# Side-chain swaps in a minibinder against a Vibrio arylamine N-acetyltransferase

The starting design was a 93-residue minibinder that lay against a Vibrio arylamine N-acetyltransferase through its second helix and fifth strand. All structures and binding effects described here came from computation, not experiment.

Target sequence: MNKTDLNAYLTKLGLPSELPADLESLHKIHVAQHRCLPFENFDISLQRGISVEIEDIIQKTVYHSRGGYCFELNGLMLDVLKTLGFEARSLLGRVHVMGTPTGRSHQITLVTLDEQAWIVDVGFGSNTPRAPLPFILNQVIQADLQTFRFVEDAQFGYFLQVLSTDGTDTWNNLYSFDLEFVFAGDIACGNFFTSTSPHSRFTSARVAAKATE

Starting binder: MSLEERLKEFAEEKLKEGVINSFTLDEDIKGEFLKLSFVIKESNERGYIYIYKKDGKIKVRKPGKAFEELIVDLVYFLFDKSDKGYNFIIEDD

Predicted starting complex, target first:
Amino acid sequence: MNKTDLNAYLTKLGLPSELPADLESLHKIHVAQHRCLPFENFDISLQRGISVEIEDIIQKTVYHSRGGYCFELNGLMLDVLKTLGFEARSLLGRVHVMGTPTGRSHQITLVTLDEQAWIVDVGFGSNTPRAPLPFILNQVIQADLQTFRFVEDAQFGYFLQVLSTDGTDTWNNLYSFDLEFVFAGDIACGNFFTSTSPHSRFTSARVAAKATE
Amino acid sequence: MSLEERLKEFAEEKLKEGVINSFTLDEDIKGEFLKLSFVIKESNERGYIYIYKKDGKIKVRKPGKAFEELIVDLVYFLFDKSDKGYNFIIEDD
Repeated sequence: MNKTDLNAYLTKLGLPSELPADLESLHKIHVAQHRCLPFENFDISLQRGISVEIEDIIQKTVYHSRGGYCFELNGLMLDVLKTLGFEARSLLGRVHVMGTPTGRSHQITLVTLDEQAWIVDVGFGSNTPRAPLPFILNQVIQADLQTFRFVEDAQFGYFLQVLSTDGTDTWNNLYSFDLEFVFAGDIACGNFFTSTSPHSRFTSARVAAKATE
Repeated sequence: MSLEERLKEFAEEKLKEGVINSFTLDEDIKGEFLKLSFVIKESNERGYIYIYKKDGKIKVRKPGKAFEELIVDLVYFLFDKSDKGYNFIIEDD
């Protein structure tokens, strides 16, 4: 994004006008966006469709005070992080929350800082991580009241898991992903299916979530 | 403010703005949900929103296009008027 749009984004989120490409800044940006921009899919039920073009995402989220769903919120995060000089790229994952895994329909961001990989996800609805997650296999990660881990899987590559809160101490699969190259065309395909297909849960229900402090 | 007071405030704002002609806000006999009913001025269509107190689930009935805009306005109104997080799944009845 250009400097004008970046300044508008930072101001909206209550962030400093100067942010170095470091872990402290990454954490601040993640937390601020997750608190300020709700997860919602209303443009689908409004029959407006969902654009993944960054200029449209900026107009909607920064200038028109709306949130968005995965491709919009994580697309915005990727562009902000790249504009600030972070080493970042998209990954695409499969959602497992409903049992049968989806196609490659969940966009997240891989950030590399000092040779350490971080998973940044600001667009997974009510299960959105409250902070960047260090991508270290089998490490238990605390993010506020959330307990996560990454595990390897022979079929699906990697899982992000969350520890159950029902007292069973069960690890639940949220989504799987791999480290394959992701192109803009892959994002466009995932968004088209997710926002238009009658087989997508996002065309049959309205969802909205906003994080608390 | 209670959820009932916030919903009444929302409906009164939409009445003053000329988005709706009328509304009713009722609680069911068991106190499990609030029912907001209103008539969209532009279309003269009646819509219903059922808000379940225990889990915050929302069900809607008769979702015409003007009603869809009103659902969005309501959700953002509730996000602004709460110091708690909300997770909404808003289904057709």

The binder's helix covered the target's F42, S45 and L46, while its strand paired with the target's backbone at R206, A208 and K210. Below, swapped residues belong to the binder and their contact partners to the target. Each mutant was built on, and compared with, the running best, initially the starting design.

## E45D, K54E, K84V and G85A

Binder E45 and K54 had no lasting contacts, K84 grazed T212, and G85 grazed K210 and T212. Together, the swaps were predicted to be roughly binding-neutral and were not kept. A85 rested on T212, but binder E68 stopped packing against S45.

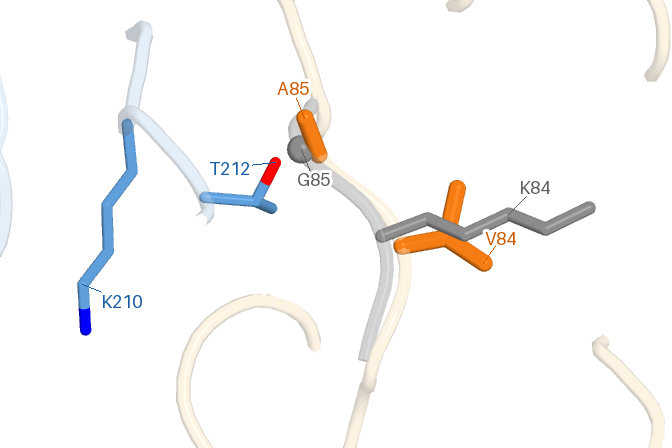
G85A and K84V near target K210 and T212, with old side chains gray, new ones orange and target residues blue. Throughout, dashed lines are the polar contacts of just the one model drawn; only those that persist from model to model count as bonds in the text.

## I90E and D92E

I90 packed against F42 and R206 and paired with R206's backbone; D92 formed a salt bridge to R206. Calculations indicated that these swaps strongly disfavored complex formation. E90 gained a salt bridge to R206, but E92 lost its own. The new charge probably could not replace the lost F42 packing and backbone pairing.

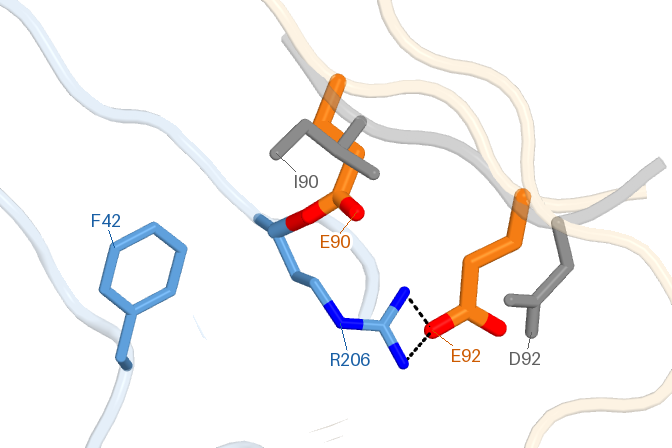
I90E and D92E with target F42 and R206.

## F79E and G85S

F79 lay against P38, A208, A209 and K210, while G85 sat at the interface's edge. Predicted affinity went down. E79 retained only K210, adding a salt bridge, and S85 hydrogen-bonded to R130 and T212. These polar gains apparently did not repay the loss of the ring's broad coverage.

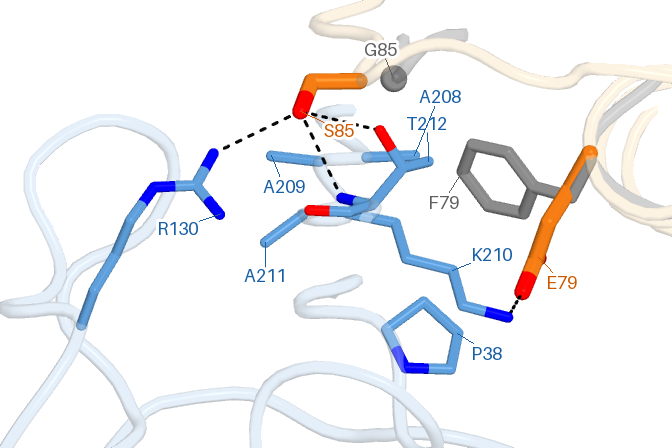
F79E and G85S with target P38, R130 and A208 through T212.

## I20L and V72A

I20 had no lasting contact, whereas V72 touched F42 and L46. The computed binding verdict was unfavorable. L20 remained uninvolved and A72 reached only F42, suggesting that alanine was too small to span this hydrophobic patch.

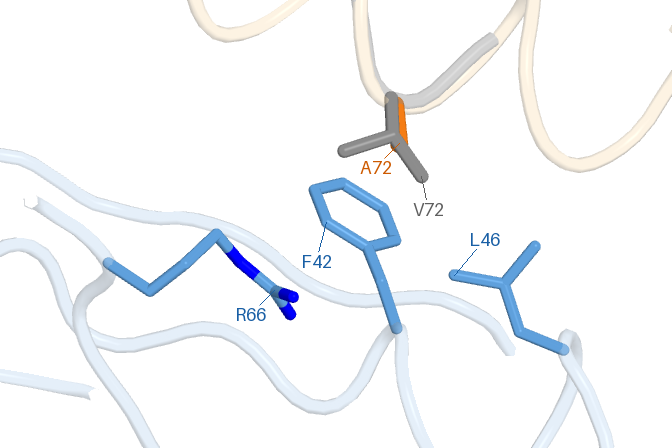
V72A with target F42, L46 and R66.

## F79H and Y86W

F79 covered P38 and A208 through K210, and Y86 paired with K210's backbone. With these swaps, predicted affinity decreased. W86 kept that pairing and added packing on A208 and K210, but H79 contacted only K210. The smaller, more polar ring probably suited the patch less well.

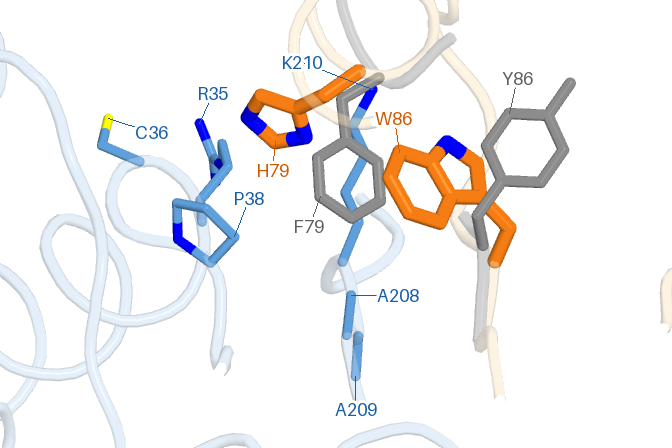
F79H and Y86W with target P38, A208, A209 and K210.

## E68Y and E69M

E68 hydrogen-bonded to S45 and formed a salt bridge with R206; E69 formed one with R48. The swaps were predicted to hinder binding. Y68 lay against R206 and M69 against L46, but both salt bridges disappeared, suggesting that these arginines were better served by acidic partners.

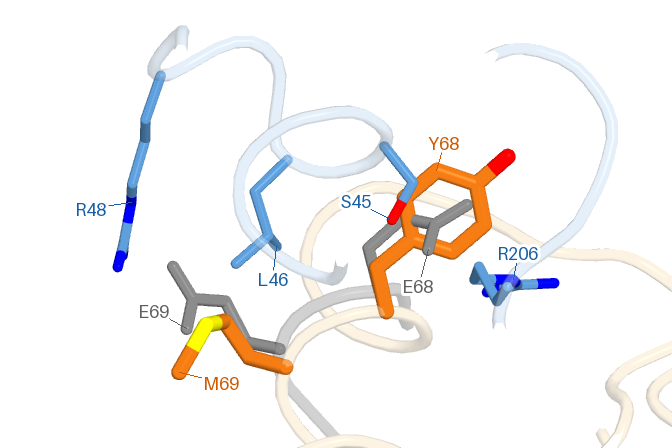
E68Y and E69M with target S45, L46, R48 and R206.

## E68R, V72I, I90F and D92L

E68, I90 and D92 all engaged R206, and V72 touched F42 and L46. In the calculations, this mutant strongly disfavored the complex. The binder shifted, losing backbone pairing at R206 and K210, although I72 kept valine's partners. Removing two acids near R206 while adding a positive charge plausibly contributed.

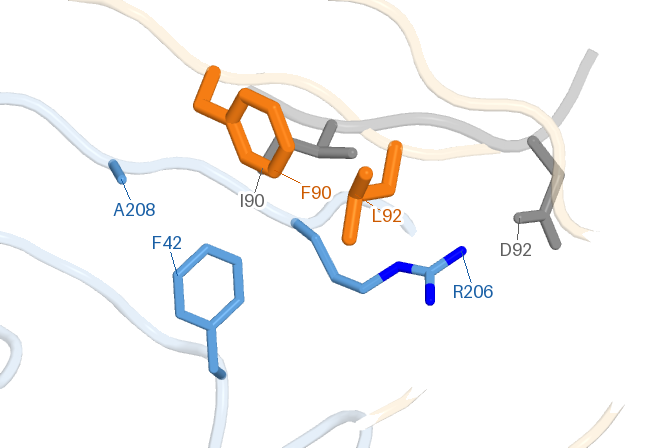
I90F and D92L with target F42, R206 and A208, the old binder overlaid on the new pose.

## K65L and G85S

Binder K65 had no lasting contact, and G85 only brushed K210 and T212. Predicted affinity rose, and this mutant became the running best. L65 packed against L46 and Q47, while S85 hydrogen-bonded to T212. Either could have helped, leucine by extending the hydrophobic face or serine by anchoring the loop.

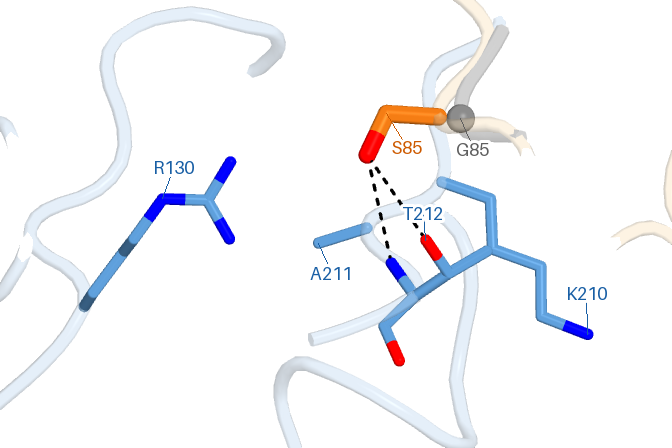
G85S with target R130, K210, A211 and T212.

## Y76P, S82G, D83W and I90L

Y76 packed against P38, E40, F42 and R66 and hydrogen-bonded to E40 and G67's backbone. S82 was free, D83 grazed T212, and I90 held F42 and R206. The computed verdict was far worse. No reliable pose emerged, so contacts could not be assigned. Proline may have disrupted the helix, besides removing tyrosine's interactions.

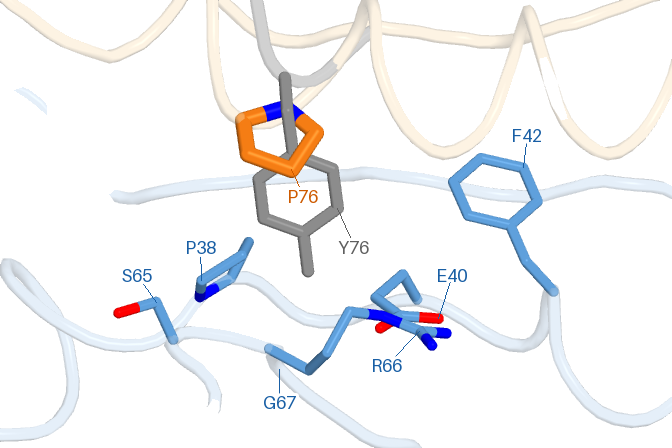
Y76P with target P38, E40, F42, R66 and G67.

## Y76W, F79M, S82F and D83N

Y76 and F79 flanked P38, while S82 and D83 contributed little contact. Predicted affinity fell sharply with these swaps. W76 preserved the packing but neither hydrogen bond, M79 touched only A208, and F82 and N83 found no partners. Tyrosine's hydroxyl and phenylalanine's coverage may both have been missed.

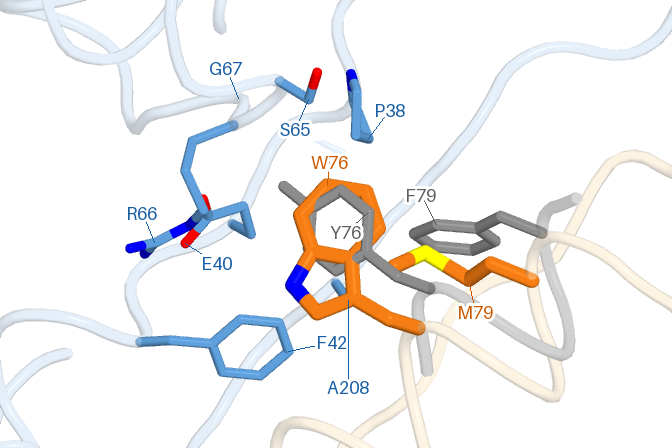
Y76W and F79M with target P38, E40, F42, R66, G67 and A208.

## I89L and I90A

I89 skimmed R206 and V207, while I90 packed against F42 and R206. The pair was expected to hinder binding. L89 stayed peripheral, and A90 kept the backbone pairing but lost F42, suggesting that side-chain reach mattered alongside strand pairing.

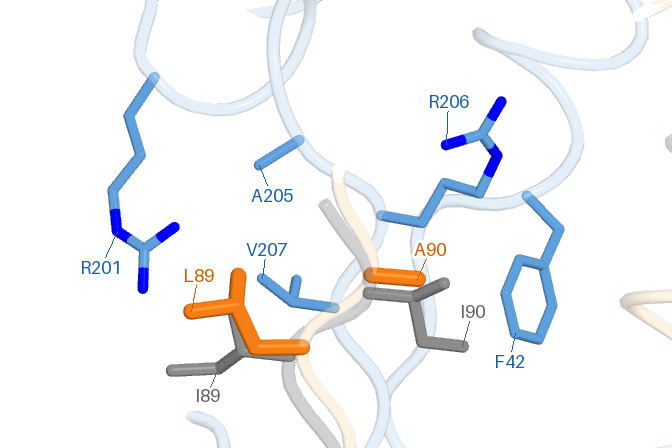
I90A and I89L with target F42, A205, R206 and V207.

## P63I, E69Y, I71D and Y86W

P63 grazed R206, E69 bridged to R48, I71 lay against R206, and Y86 paired with K210. Calculations indicated a large setback to complex formation. D71 gained a salt bridge to R206, but I63 and Y69 had no partners, W86 lost the pairing, and binder E68 released S45. These scattered losses probably outweighed the gain.

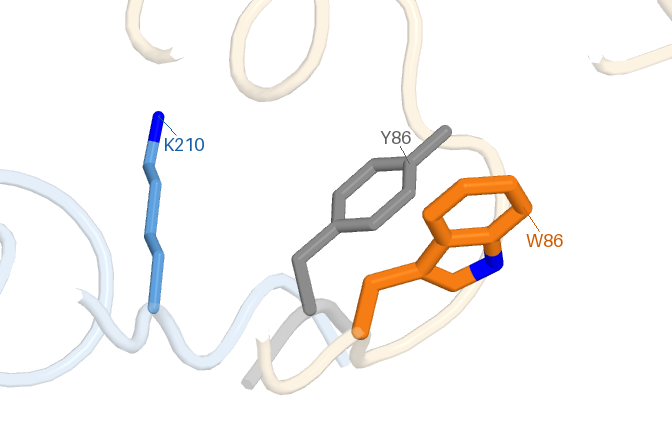
Y86W with target K210.

## V60A and E68D

V60 brushed R206, while E68 contacted S45, L46 and R206. Predicted affinity dropped. A60 lost contact and D68 kept only the R206 salt bridge, suggesting that glutamate's length mattered as well as its charge.

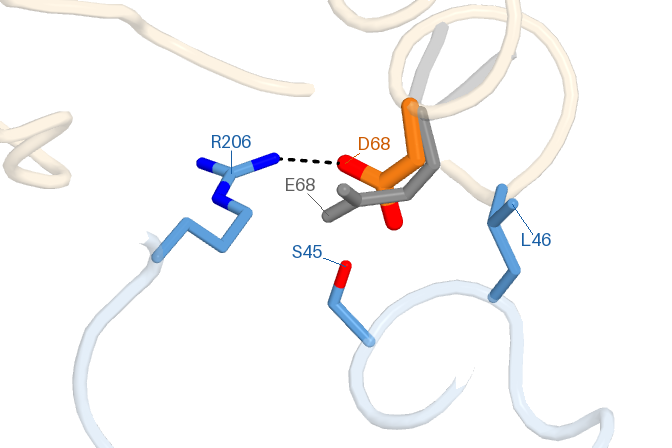
E68D with target S45, L46 and R206.

## P63E, F79W, I90T and D92Q

P63, I90 and D92 bordered R206, I90 also reached F42, and F79 covered P38 and A208 through K210. Modelled binding worsened. E63 made no contact, and W79 retained all of phenylalanine's partners. T90 lost F42, and Q92 traded its salt bridge for contacts with S204, making the strand swaps plausible causes.

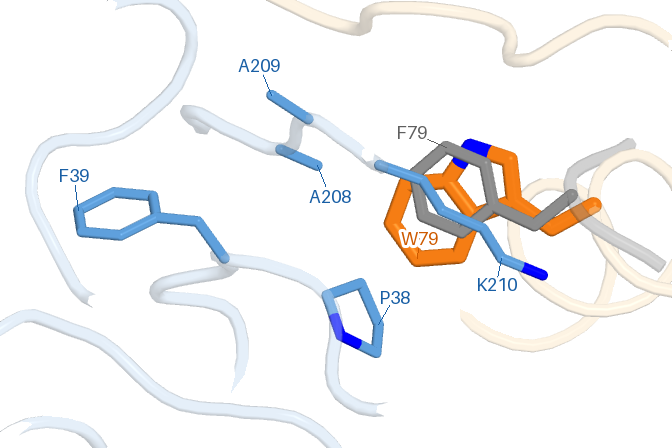
F79W with target P38, A208, A209 and K210.

## K59L, V72M, Y86M and N87S

K59 was uninvolved, V72 touched F42 and L46, Y86 paired with K210, and N87 rested on S126. Predicted affinity increased, and all four swaps entered the running best. M72 additionally reached R66, M86 kept the pairing, S87 settled on A209, and L59 made no contact. Methionine's longer reach at 72 may have helped, though no mutant isolated it.

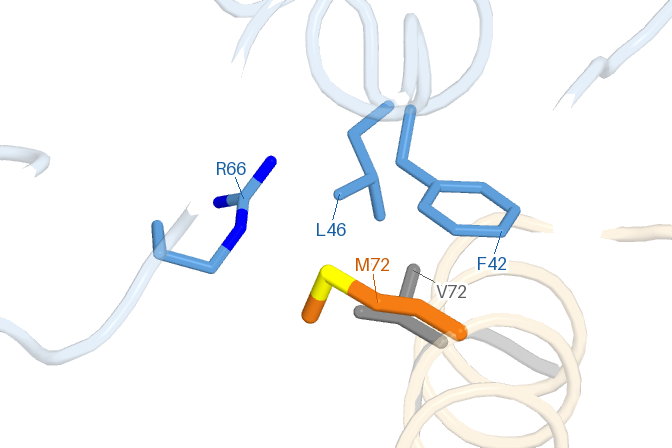
V72M with target F42, L46 and R66.

## I29E and E91Y

I29 had no lasting contact, and E91 grazed A205 and R206. The swaps were predicted to leave binding about the same and were not retained. E29 stayed free, while Y91 packed against A205, a contact perhaps too peripheral to matter.

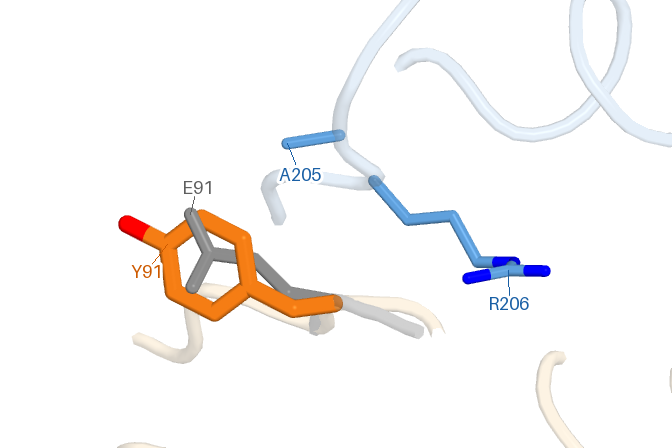
E91Y with target A205 and R206.

## I71F, F79M, I90E and D92N

I71, I90 and D92 surrounded R206, and F79 covered P38 and A208 through K210. Calculations showed complex formation to be strongly disfavored. F71 reached F42, but M79 kept only P38 and K210, and N92 lost contact. E90 again exchanged F42 packing and backbone pairing for a salt bridge, probably a poor trade.

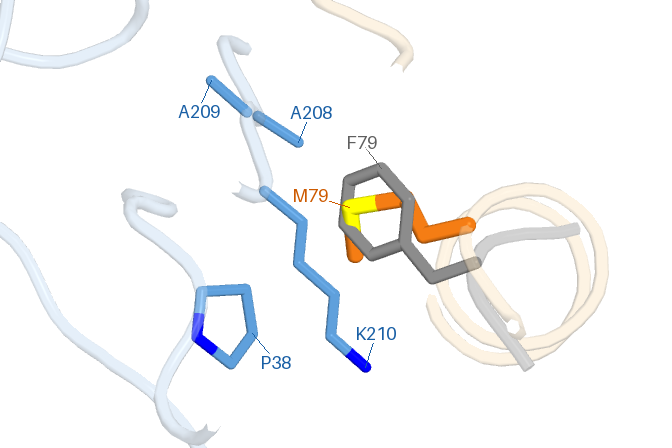
F79M with target P38, A208, A209 and K210.

## The final design

The best design overall carried K59L, K65L, V72M, G85S, Y86M and N87S. It had a confidently modelled interface and was predicted to bind far better than the start.

Final binder: MSLEERLKEFAEEKLKEGVINSFTLDEDIKGEFLKLSFVIKESNERGYIYIYKKDGKILVRKPGLAFEELIMDLVYFLFDKSDKSMSFIIEDD

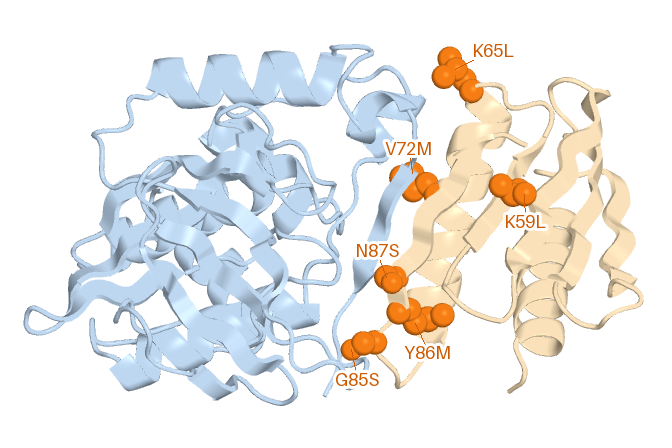
The final complex, with the target pale blue, the binder pale orange and side chains differing from the start as orange spheres.

## What the predictions favored

Because swaps came in groups, preferences at single positions remained inferences. The predictions favored hydrophobic coverage of the target's F42 and L46 by binder L65, M72, V75 and I90. They also favored tyrosine at 76, combining packing with hydrogen bonds, and phenylalanine at 79, spanning the target's P38 and A208 through K210.

The target's R206 and R48 appeared best matched by binder E68, E69 and D92, with nonpolar I71 and I90 alongside R206. The favored designs kept backbone pairing through binder positions 86, 88 and 90, and had a serine at 85 to hydrogen-bond with the target's T212.

The predictions argued against shrinking the side chains at binder positions 68, 72 or 90, removing the interface acids, or placing proline at 76. They also argued against trading packing at 71, 79 or 90 for charge, since every mutant that gained a salt bridge that way was predicted to bind less well.